# A nanobody at a strand of holo-ACP synthase

The starting design was a nanobody that laid its CDR3 loop along a strand of holo-ACP synthase from Neisseriaceae, with its framework resting against a nearby helix. The structures and outcomes here were computed rather than measured, so read every effect on binding as a prediction.

Target sequence: MIYGIGTDLVRIDRIAKMCKSYGGNAVAKKILSRVEALEWPSATNPVTFLAKRFAAKEAFAKAVHTGLRSPVTLRHIGIGHNALGRPEFILEKPLAQWIEEKNIGSIHLSLSDEDNHIIAFVVAEYAK

Starting nanobody: EVQLVESGGGLVQPGGSLRLSCVGSGRLDSSYTNGWYRQAPGQEPEFLARIDTGGSIDYADSVKGRFTISRDLAKSTVYLQMDYLKPEDTAVYYCNAITYRGYYVAWGQGTQVTVSS

This is the structural model for those sequences.
Amino acid sequence: MIYGIGTDLVRIDRIAKMCKSYGGNAVAKKILSRVEALEWPSATNPVTFLAKRFAAKEAFAKAVHTGLRSPVTLRHIGIGHNALGRPEFILEKPLAQWIEEKNIGSIHLSLSDEDNHIIAFVVAEYAK
Amino acid sequence: EVQLVESGGGLVQPGGSLRLSCVGSGRLDSSYTNGWYRQAPGQEPEFLARIDTGGSIDYADSVKGRFTISRDLAKSTVYLQMDYLKPEDTAVYYCNAITYRGYYVAWGQGTQVTVSS
């Protein structure tokens, strides 16, 4: 049973402009979780790396009905990749506990990009 | 829920060796990815080594050939063998465990390693 759905559409050049204005490392500190910060120095396309994660986290926040409000924060929502190379959420403990308290189970992520745009699609299920 | 505790840090001379342990209070099995990371004062955190669910191992270039990650699932323990230690290896060392079954990452509290004459 679906708990919620969230989508977000992000222009890549919007993120590029932020990186140019504030510095890429400063933007990364605002957007990235701890797990993602460890991957950040080796990102081959830093702007796209940030844009994909930002879109995914916005979509997550919509899918759980809170927007980005504690404990649903950019720092607590991480994105990793499974053995098949598919993106999956990796949550910090405060958010994972909150997710369990809300009776939320599986949270699915799909990302697509073309030209200057990233779309993130998130489906949250009730716990079974 | 897995809780992780690192141990085995301490003061060591340059060229020396240390073996770090990371013990899980819950059951660590092959469904976890385990990693070691470090952070020196005023520095960004640095990835060191990872062993994934399939047993594949990855190392940072900075430690390849000197550090070895392993795990003993029967003991719910992840190890980092560190050889030929240098002063620049001085940092707090952290382990983590990531499972995709609960979309969860657990971090240890860290153990200090100091390489100094």
């Amino acid at each position: 049973m679906i708990y919620g759905i969230g989508t977000d559409l992000v222009r890549i050049d919007r993120i590029a402009k932020m990186c140019k204005s504030y510095g890429g490392n400063a933007v990364a500190k605002k957007i990235l979780s701890r797990v993602e910060a460890l991957e950040w120095p080796s990102a081959t396309n830093p702007v796209t790396f940030l844009a994909k994660r930002f879109a995914a986290k916005e979509a997550f926040a919509k899918a759980v009905h809170t927007g980005l409000r504690s404990p649903v924060t950019l720092r607590h929502i991480g994105i990793g990749h499974n053995a098949l190379g598919r993106p999956e959420f990796i949550l910090e403990k405060p958010l994972a506990q909150w997710i369990e308290e809300k009776n939320i189970g599986s949270i699915h992520l799909s990302l697509s990009d073309e030209d200057n745009h990233i779309i993130a699609f998130v489906v949250a299920e009730y716990a079974k | 829920e897995v809780q992780l505790v690192e141990s085995g840090g301490g003061l060591v001379q340059p060229g020396g060796s240390l073996r770090l342990s990371c013990v899980g209070s819950g059951r660590l099995d092959s469904s976890y990815t385990n990693g070691w990371y470090r952070q020196a004062p005023g520095q960004e955190p640095e990835f060191l080594a990872r062993i994934d669910t399939g047993g594949s191992i990855d190392y940072a270039d900075s430690v390849k050939g000197r550090f070895t990650i392993s795990r003993d699932l029967a003991k719910s323990t992840v190890y980092l063998q560190m050889d030929y230690l240098k002063p620049e290896d001085t940092a707090v060392y952290y382990c983590n465990a990531i499972t995709y079954r609960g979309y969860y990452v657990a971090w240890g509290q860290g153990t200090q390693v100091t390489v100094s004459s």

Residues are numbered sequentially along each chain, without an antibody numbering scheme.

In CDR3, Y103 and V105 made backbone hydrogen bonds with the backbone of the target's L91, while I98, Y100 and V105 gathered around the target's I90. Framework residues Y37, P45 and W107 rested on the target's helical L38, and W107 also hydrogen-bonded to the target's E92. The binder's E1 and E44 formed salt bridges with the target's K93 and K29, respectively.

## CDR3 along the target strand

With Y to V at position 103 and Y to M at position 104, the predicted hold on the target loosened. Y103 had lain against the target's E88, L91 and S106, and Y104 against its K93 and A96. The variant could not be placed reliably, so its contacts were unknown. Removing both rings may have cost contact surface, but neither replacement could be blamed alone.

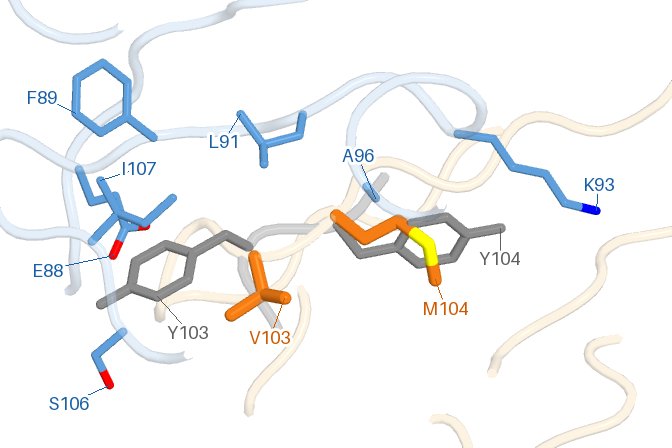
Positions 103 (Y to V) and 104 (Y to M) near target E88, L91, K93, A96 and S106, with old side chains gray, new ones orange and target residues blue. Each close-up shows one of several predicted models, with close polar atoms joined by dashes; the text counts only contacts that most of the models share.

The computed effect of I to T at position 57 and I to R at position 98 was negative. I57, in CDR2, had made no lasting contact, whereas I98 had rested on the target's I90. No dependable pose emerged. A charged arginine plausibly made a poor partner for that nonpolar side chain.

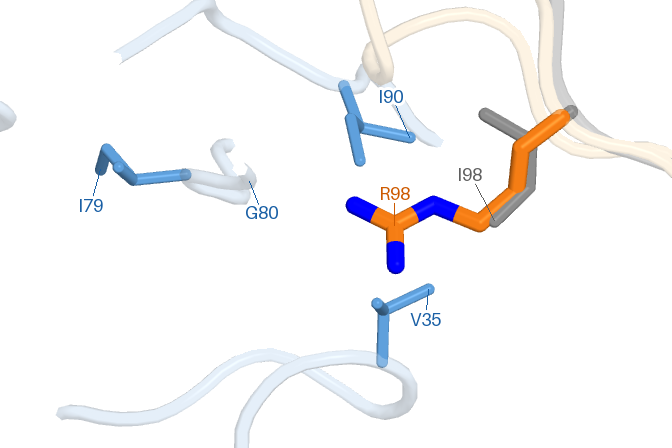
I to R at position 98 near target V35, I79, G80 and I90, with the variant laid onto the earlier pose.

The model indicated that Y to V at position 100 and V to I at position 105 weakened the interface. Y100 had covered the target's E88 and I90, and V105 had fitted among its V35, I90 and E92. The variant's position was uncertain. Valine may have been too short at 100, or isoleucine too large at 105.

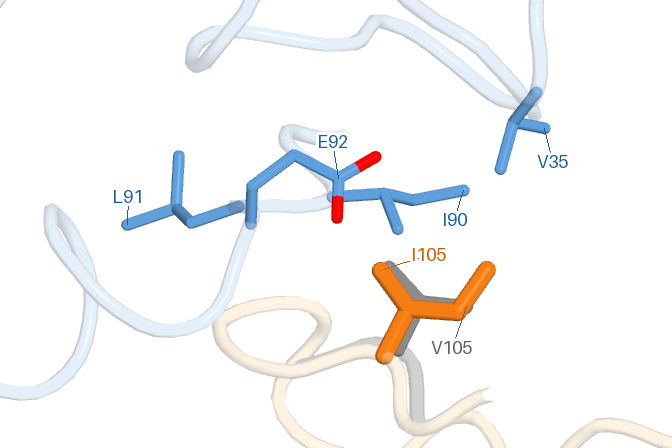
V to I at position 105 beside target V35, I90, L91 and E92.

The predicted grip of the variant with Y to R at position 104 and V to W at position 105 loosened, again without a trustworthy pose. Arginine put a positive charge where tyrosine had touched the target's K93, and tryptophan put a bulky ring system in valine's place. Either repulsion or crowding could have been responsible. The starting design remained the best design so far.

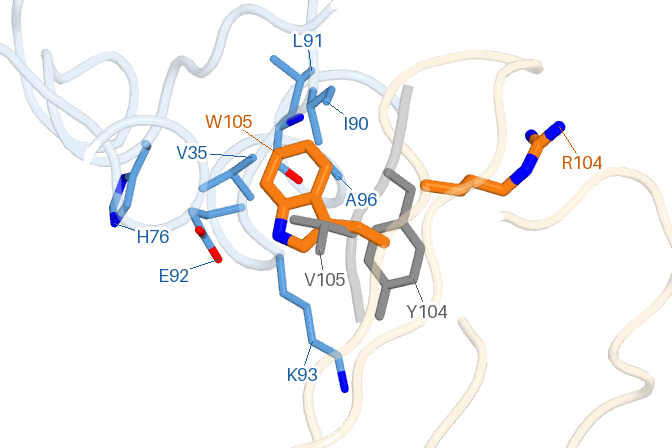
Y to R at position 104 and V to W at position 105 near target V35, I90, E92, K93 and A96, with the variant laid onto the earlier pose.

## CDR2 and the surface around target E88

The next variant carried G to R at position 54 and Y to H at position 100; predicted binding was enhanced. G54, in CDR2, had made no steady contact, but the long arginine reached A83 in a target loop. H100 traded tyrosine's packing on the target's E88 and I90 for a hydrogen bond to E88, a natural pairing of histidine with a carboxylate. Either new contact may have helped, and both replacements were carried forward.

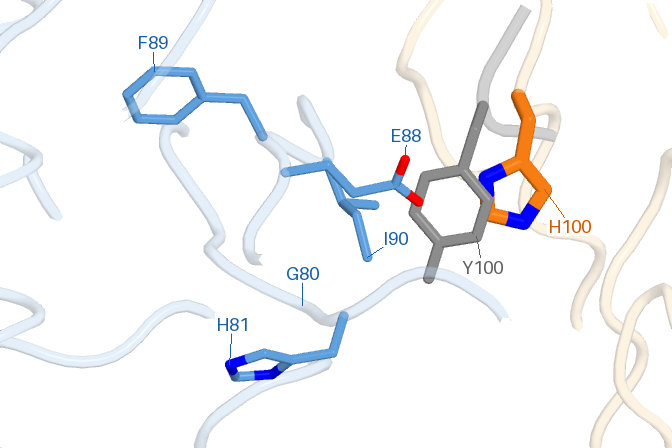
Y to H at position 100 near target H81, E88, F89 and I90.

With H to K at position 100 and Y to W at position 103, the modelled hold loosened greatly. H100 had bonded to the target's E88, and Y103 to the backbone of its L91, but the variant had no reliable placement. Lysine might seem a good match for glutamate, yet its flexibility or the bulk of tryptophan may have outweighed that attraction.

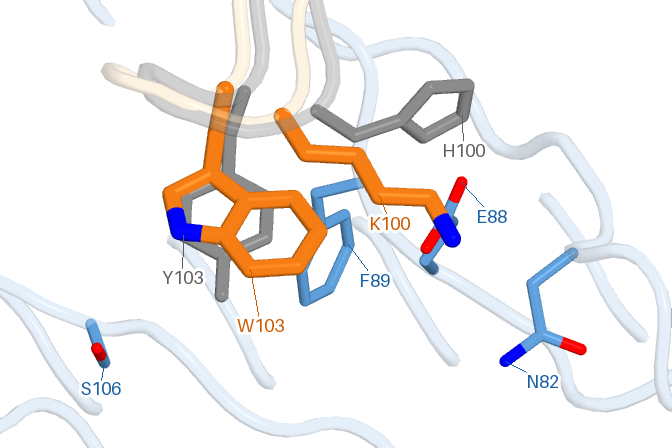
H to K at position 100 and Y to W at position 103 near target N82, E88, F89 and S106.

The predicted effect of R to T at position 54 and I to T at position 98 was strongly negative. R54 had touched the target's A83, and I98 its I90. The model found no convincing arrangement for the variant. Threonine is shorter than arginine and more polar than isoleucine, so either contact could have suffered.

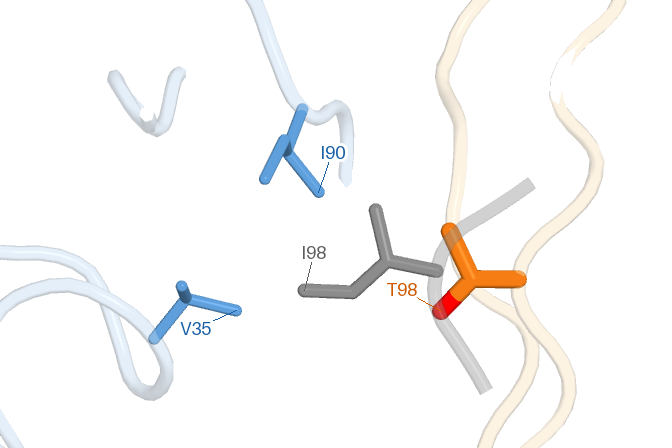
I to T at position 98 beside target V35 and I90.

According to the model, Y to Q at position 103 greatly strengthened the interface. Q103 kept the backbone bond to the target's L91, and also touched the target's I107 and hydrogen-bonded to its backbone. Glutamine's slender side chain ends in an amide, which probably suited that backbone better than a ring did. This replacement was made alone, so it earned the credit, and the variant became the best design so far.

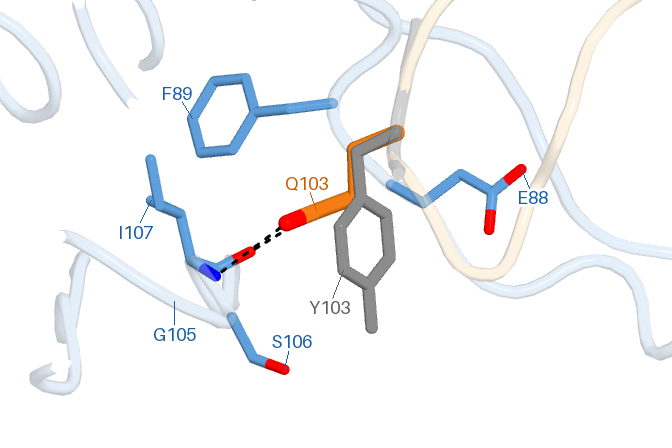
Y to Q at position 103 near target E88, F89, G105, S106 and I107.

The computed grip of the variant with S to N at position 56 neither tightened nor loosened appreciably. Neither polar residue at this CDR2 position made steady contact with the target, which fitted the neutral result. Serine was kept.

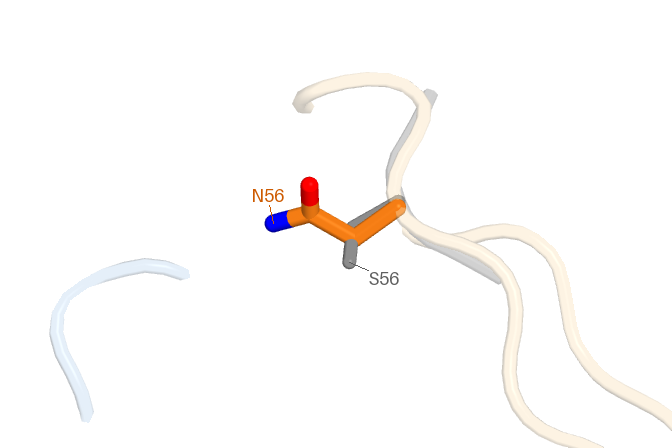
S to N at position 56, with no target residue close enough to be drawn.

## Packing around target I90 and A83

Another variant combined R to D at position 54 with V to A at position 105; predicted binding was greatly diminished. The short D54 only grazed the target's A83. A105 kept the backbone bond to the target's L91 but lost valine's packing on V35, I90 and E92. The losses could not be separated, although together they suggested that backbone pairing needed support from side chains.

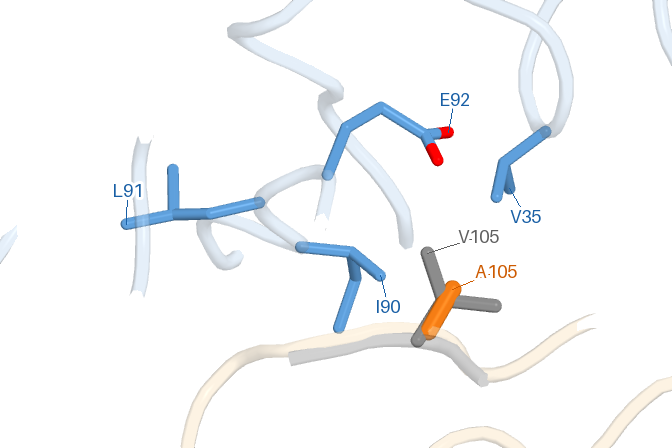
V to A at position 105 beside target V35, I90, L91 and E92.

With I to K at position 98, the expected hold on the target loosened sharply. Isoleucine had packed against the target's I90, whereas the lysine variant had no credible pose. As a lone replacement, it showed that position 98 mattered in the model. A need for compact, nonpolar packing would also fit the earlier arginine and threonine variants.

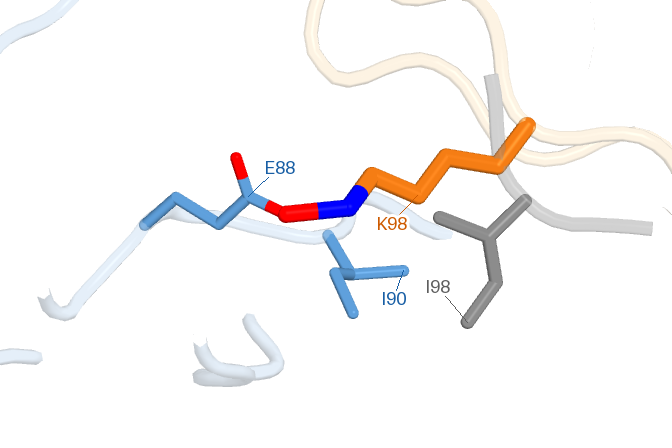
I to K at position 98 near target E88 and I90.

The modelled effect of R to M at position 54 and Q to I at position 103 was strongly negative. M54 made only faint contact with the target's A83. I103 kept the backbone bond to the target's L91 and packed on F89 and I90, but lost glutamine's contacts with I107, as its side chain cannot form hydrogen bonds. The binder's H100 also lost its bond and packing with the target's E88. The new nonpolar contacts apparently did not make up for these losses.

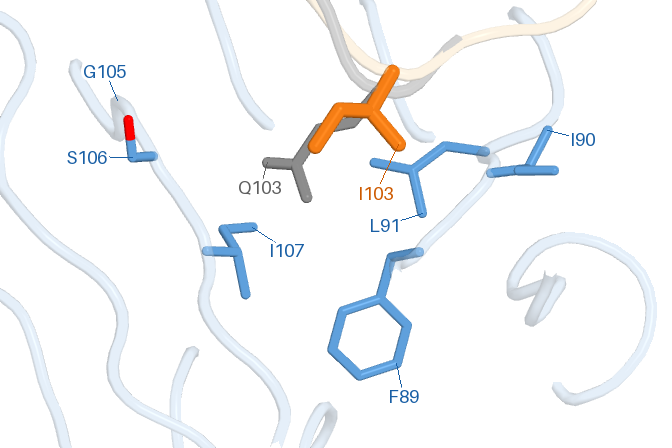
Q to I at position 103 near target F89, I90, L91, S106 and I107.

## Loop positions in and beside the interface

The model indicated that D to N at position 58 and T to N at position 99 strengthened the interface. Neither position, in CDR2 and CDR3 respectively, touched the target steadily before or after, so the contacts did not explain the gain. Both replacements entered the best design so far.

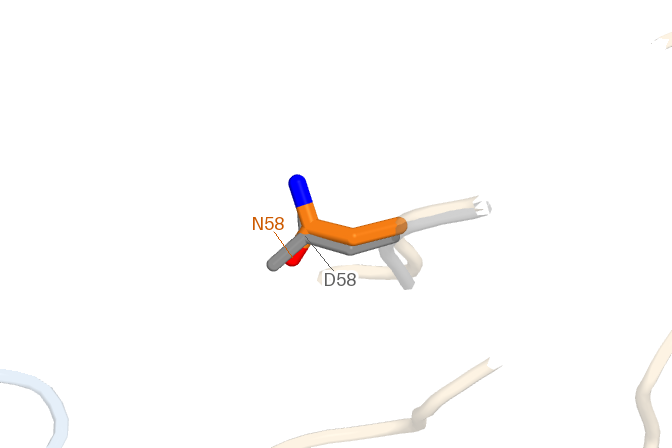
D to N at position 58, with no target residue close enough to be drawn.

The predicted grip of the variant with I to Y at position 98 and V to R at position 105 loosened greatly. Both original side chains had packed on the target's I90, and the variant could not be positioned with confidence. Larger, more polar residues probably disturbed that nonpolar cluster.

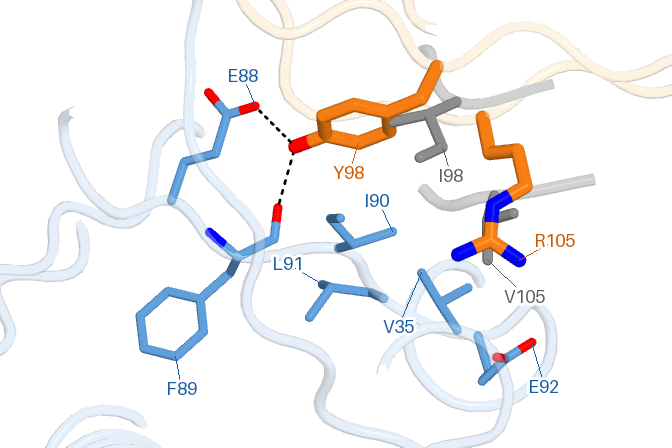
I to Y at position 98 and V to R at position 105 near target V35, E88, I90 and E92.

A further variant paired Y to F at position 104 with V to I at position 105; computed binding was greatly diminished. By then Y104 only brushed the target's I90, L91 and A96, while V105 still packed on its V35, I90 and E92. These conservative replacements left no dependable pose. Tight space at 105 would fit the earlier isoleucine variant, but the lost hydroxyl at 104 could also have mattered.

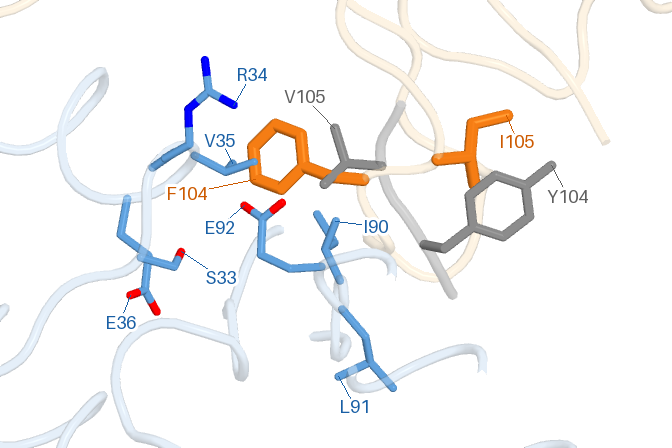
Y to F at position 104 and V to I at position 105 near target V35, I90, L91 and E92, with the variant laid onto the earlier pose.

With H to T at position 100 and Y to L at position 104, the predicted hold loosened greatly. H100 had both touched and hydrogen-bonded to the target's E88, whereas Y104 had made only light contact. The variant's placement was unresolved. Threonine may have been too short to reach E88, though a role for the ring at 104 could not be excluded.

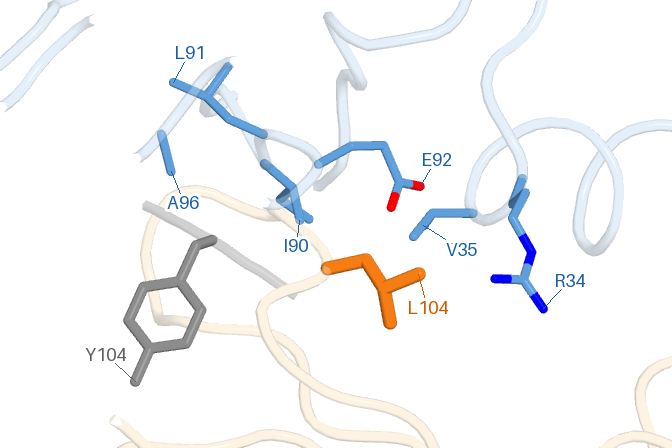
Y to L at position 104 near target I90, L91, E92 and A96, with the variant laid onto the earlier pose.

## The whole interface

The best design overall carried G to R at position 54, D to N at 58, T to N at 99, Y to H at 100 and Y to Q at 103. It was predicted to bind far better than the start, with a confidently modelled interface.

Final nanobody: EVQLVESGGGLVQPGGSLRLSCVGSGRLDSSYTNGWYRQAPGQEPEFLARIDTRGSINYADSVKGRFTISRDLAKSTVYLQMDYLKPEDTAVYYCNAINHRGQYVAWGQGTQVTVSS

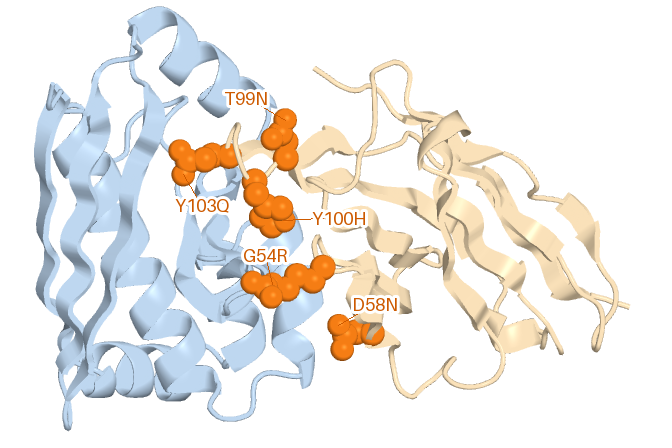
The final complex, with the target pale blue, the binder pale orange and side chains that differ from the start shown as orange spheres.

## What this target wants

The predictions favored a CDR3 whose positions 103 and 105 paired with the backbone of the target's L91, supported by compact nonpolar side chains, I98 and V105, around the target's I90. Beside that core they favored well-placed polar groups: Q103 for the backbone of the target's I107, and H100 for its E88. In CDR2, the long R54 reached the target's A83 and L84. The framework, which was never varied, completed the site, with Y37 and W107 on the target's R34 and L38, W107 bonded to its E92, and E1 paired with its K93.

The predictions argued against charge or a change of size at 98 and 105, nonpolar or bulky replacements at 103, and giving up R54, H100 or Y104. Most of those warnings came from paired replacements and were therefore tentative. The clearest individual preferences were for glutamine over tyrosine at 103 and for isoleucine over lysine at 98.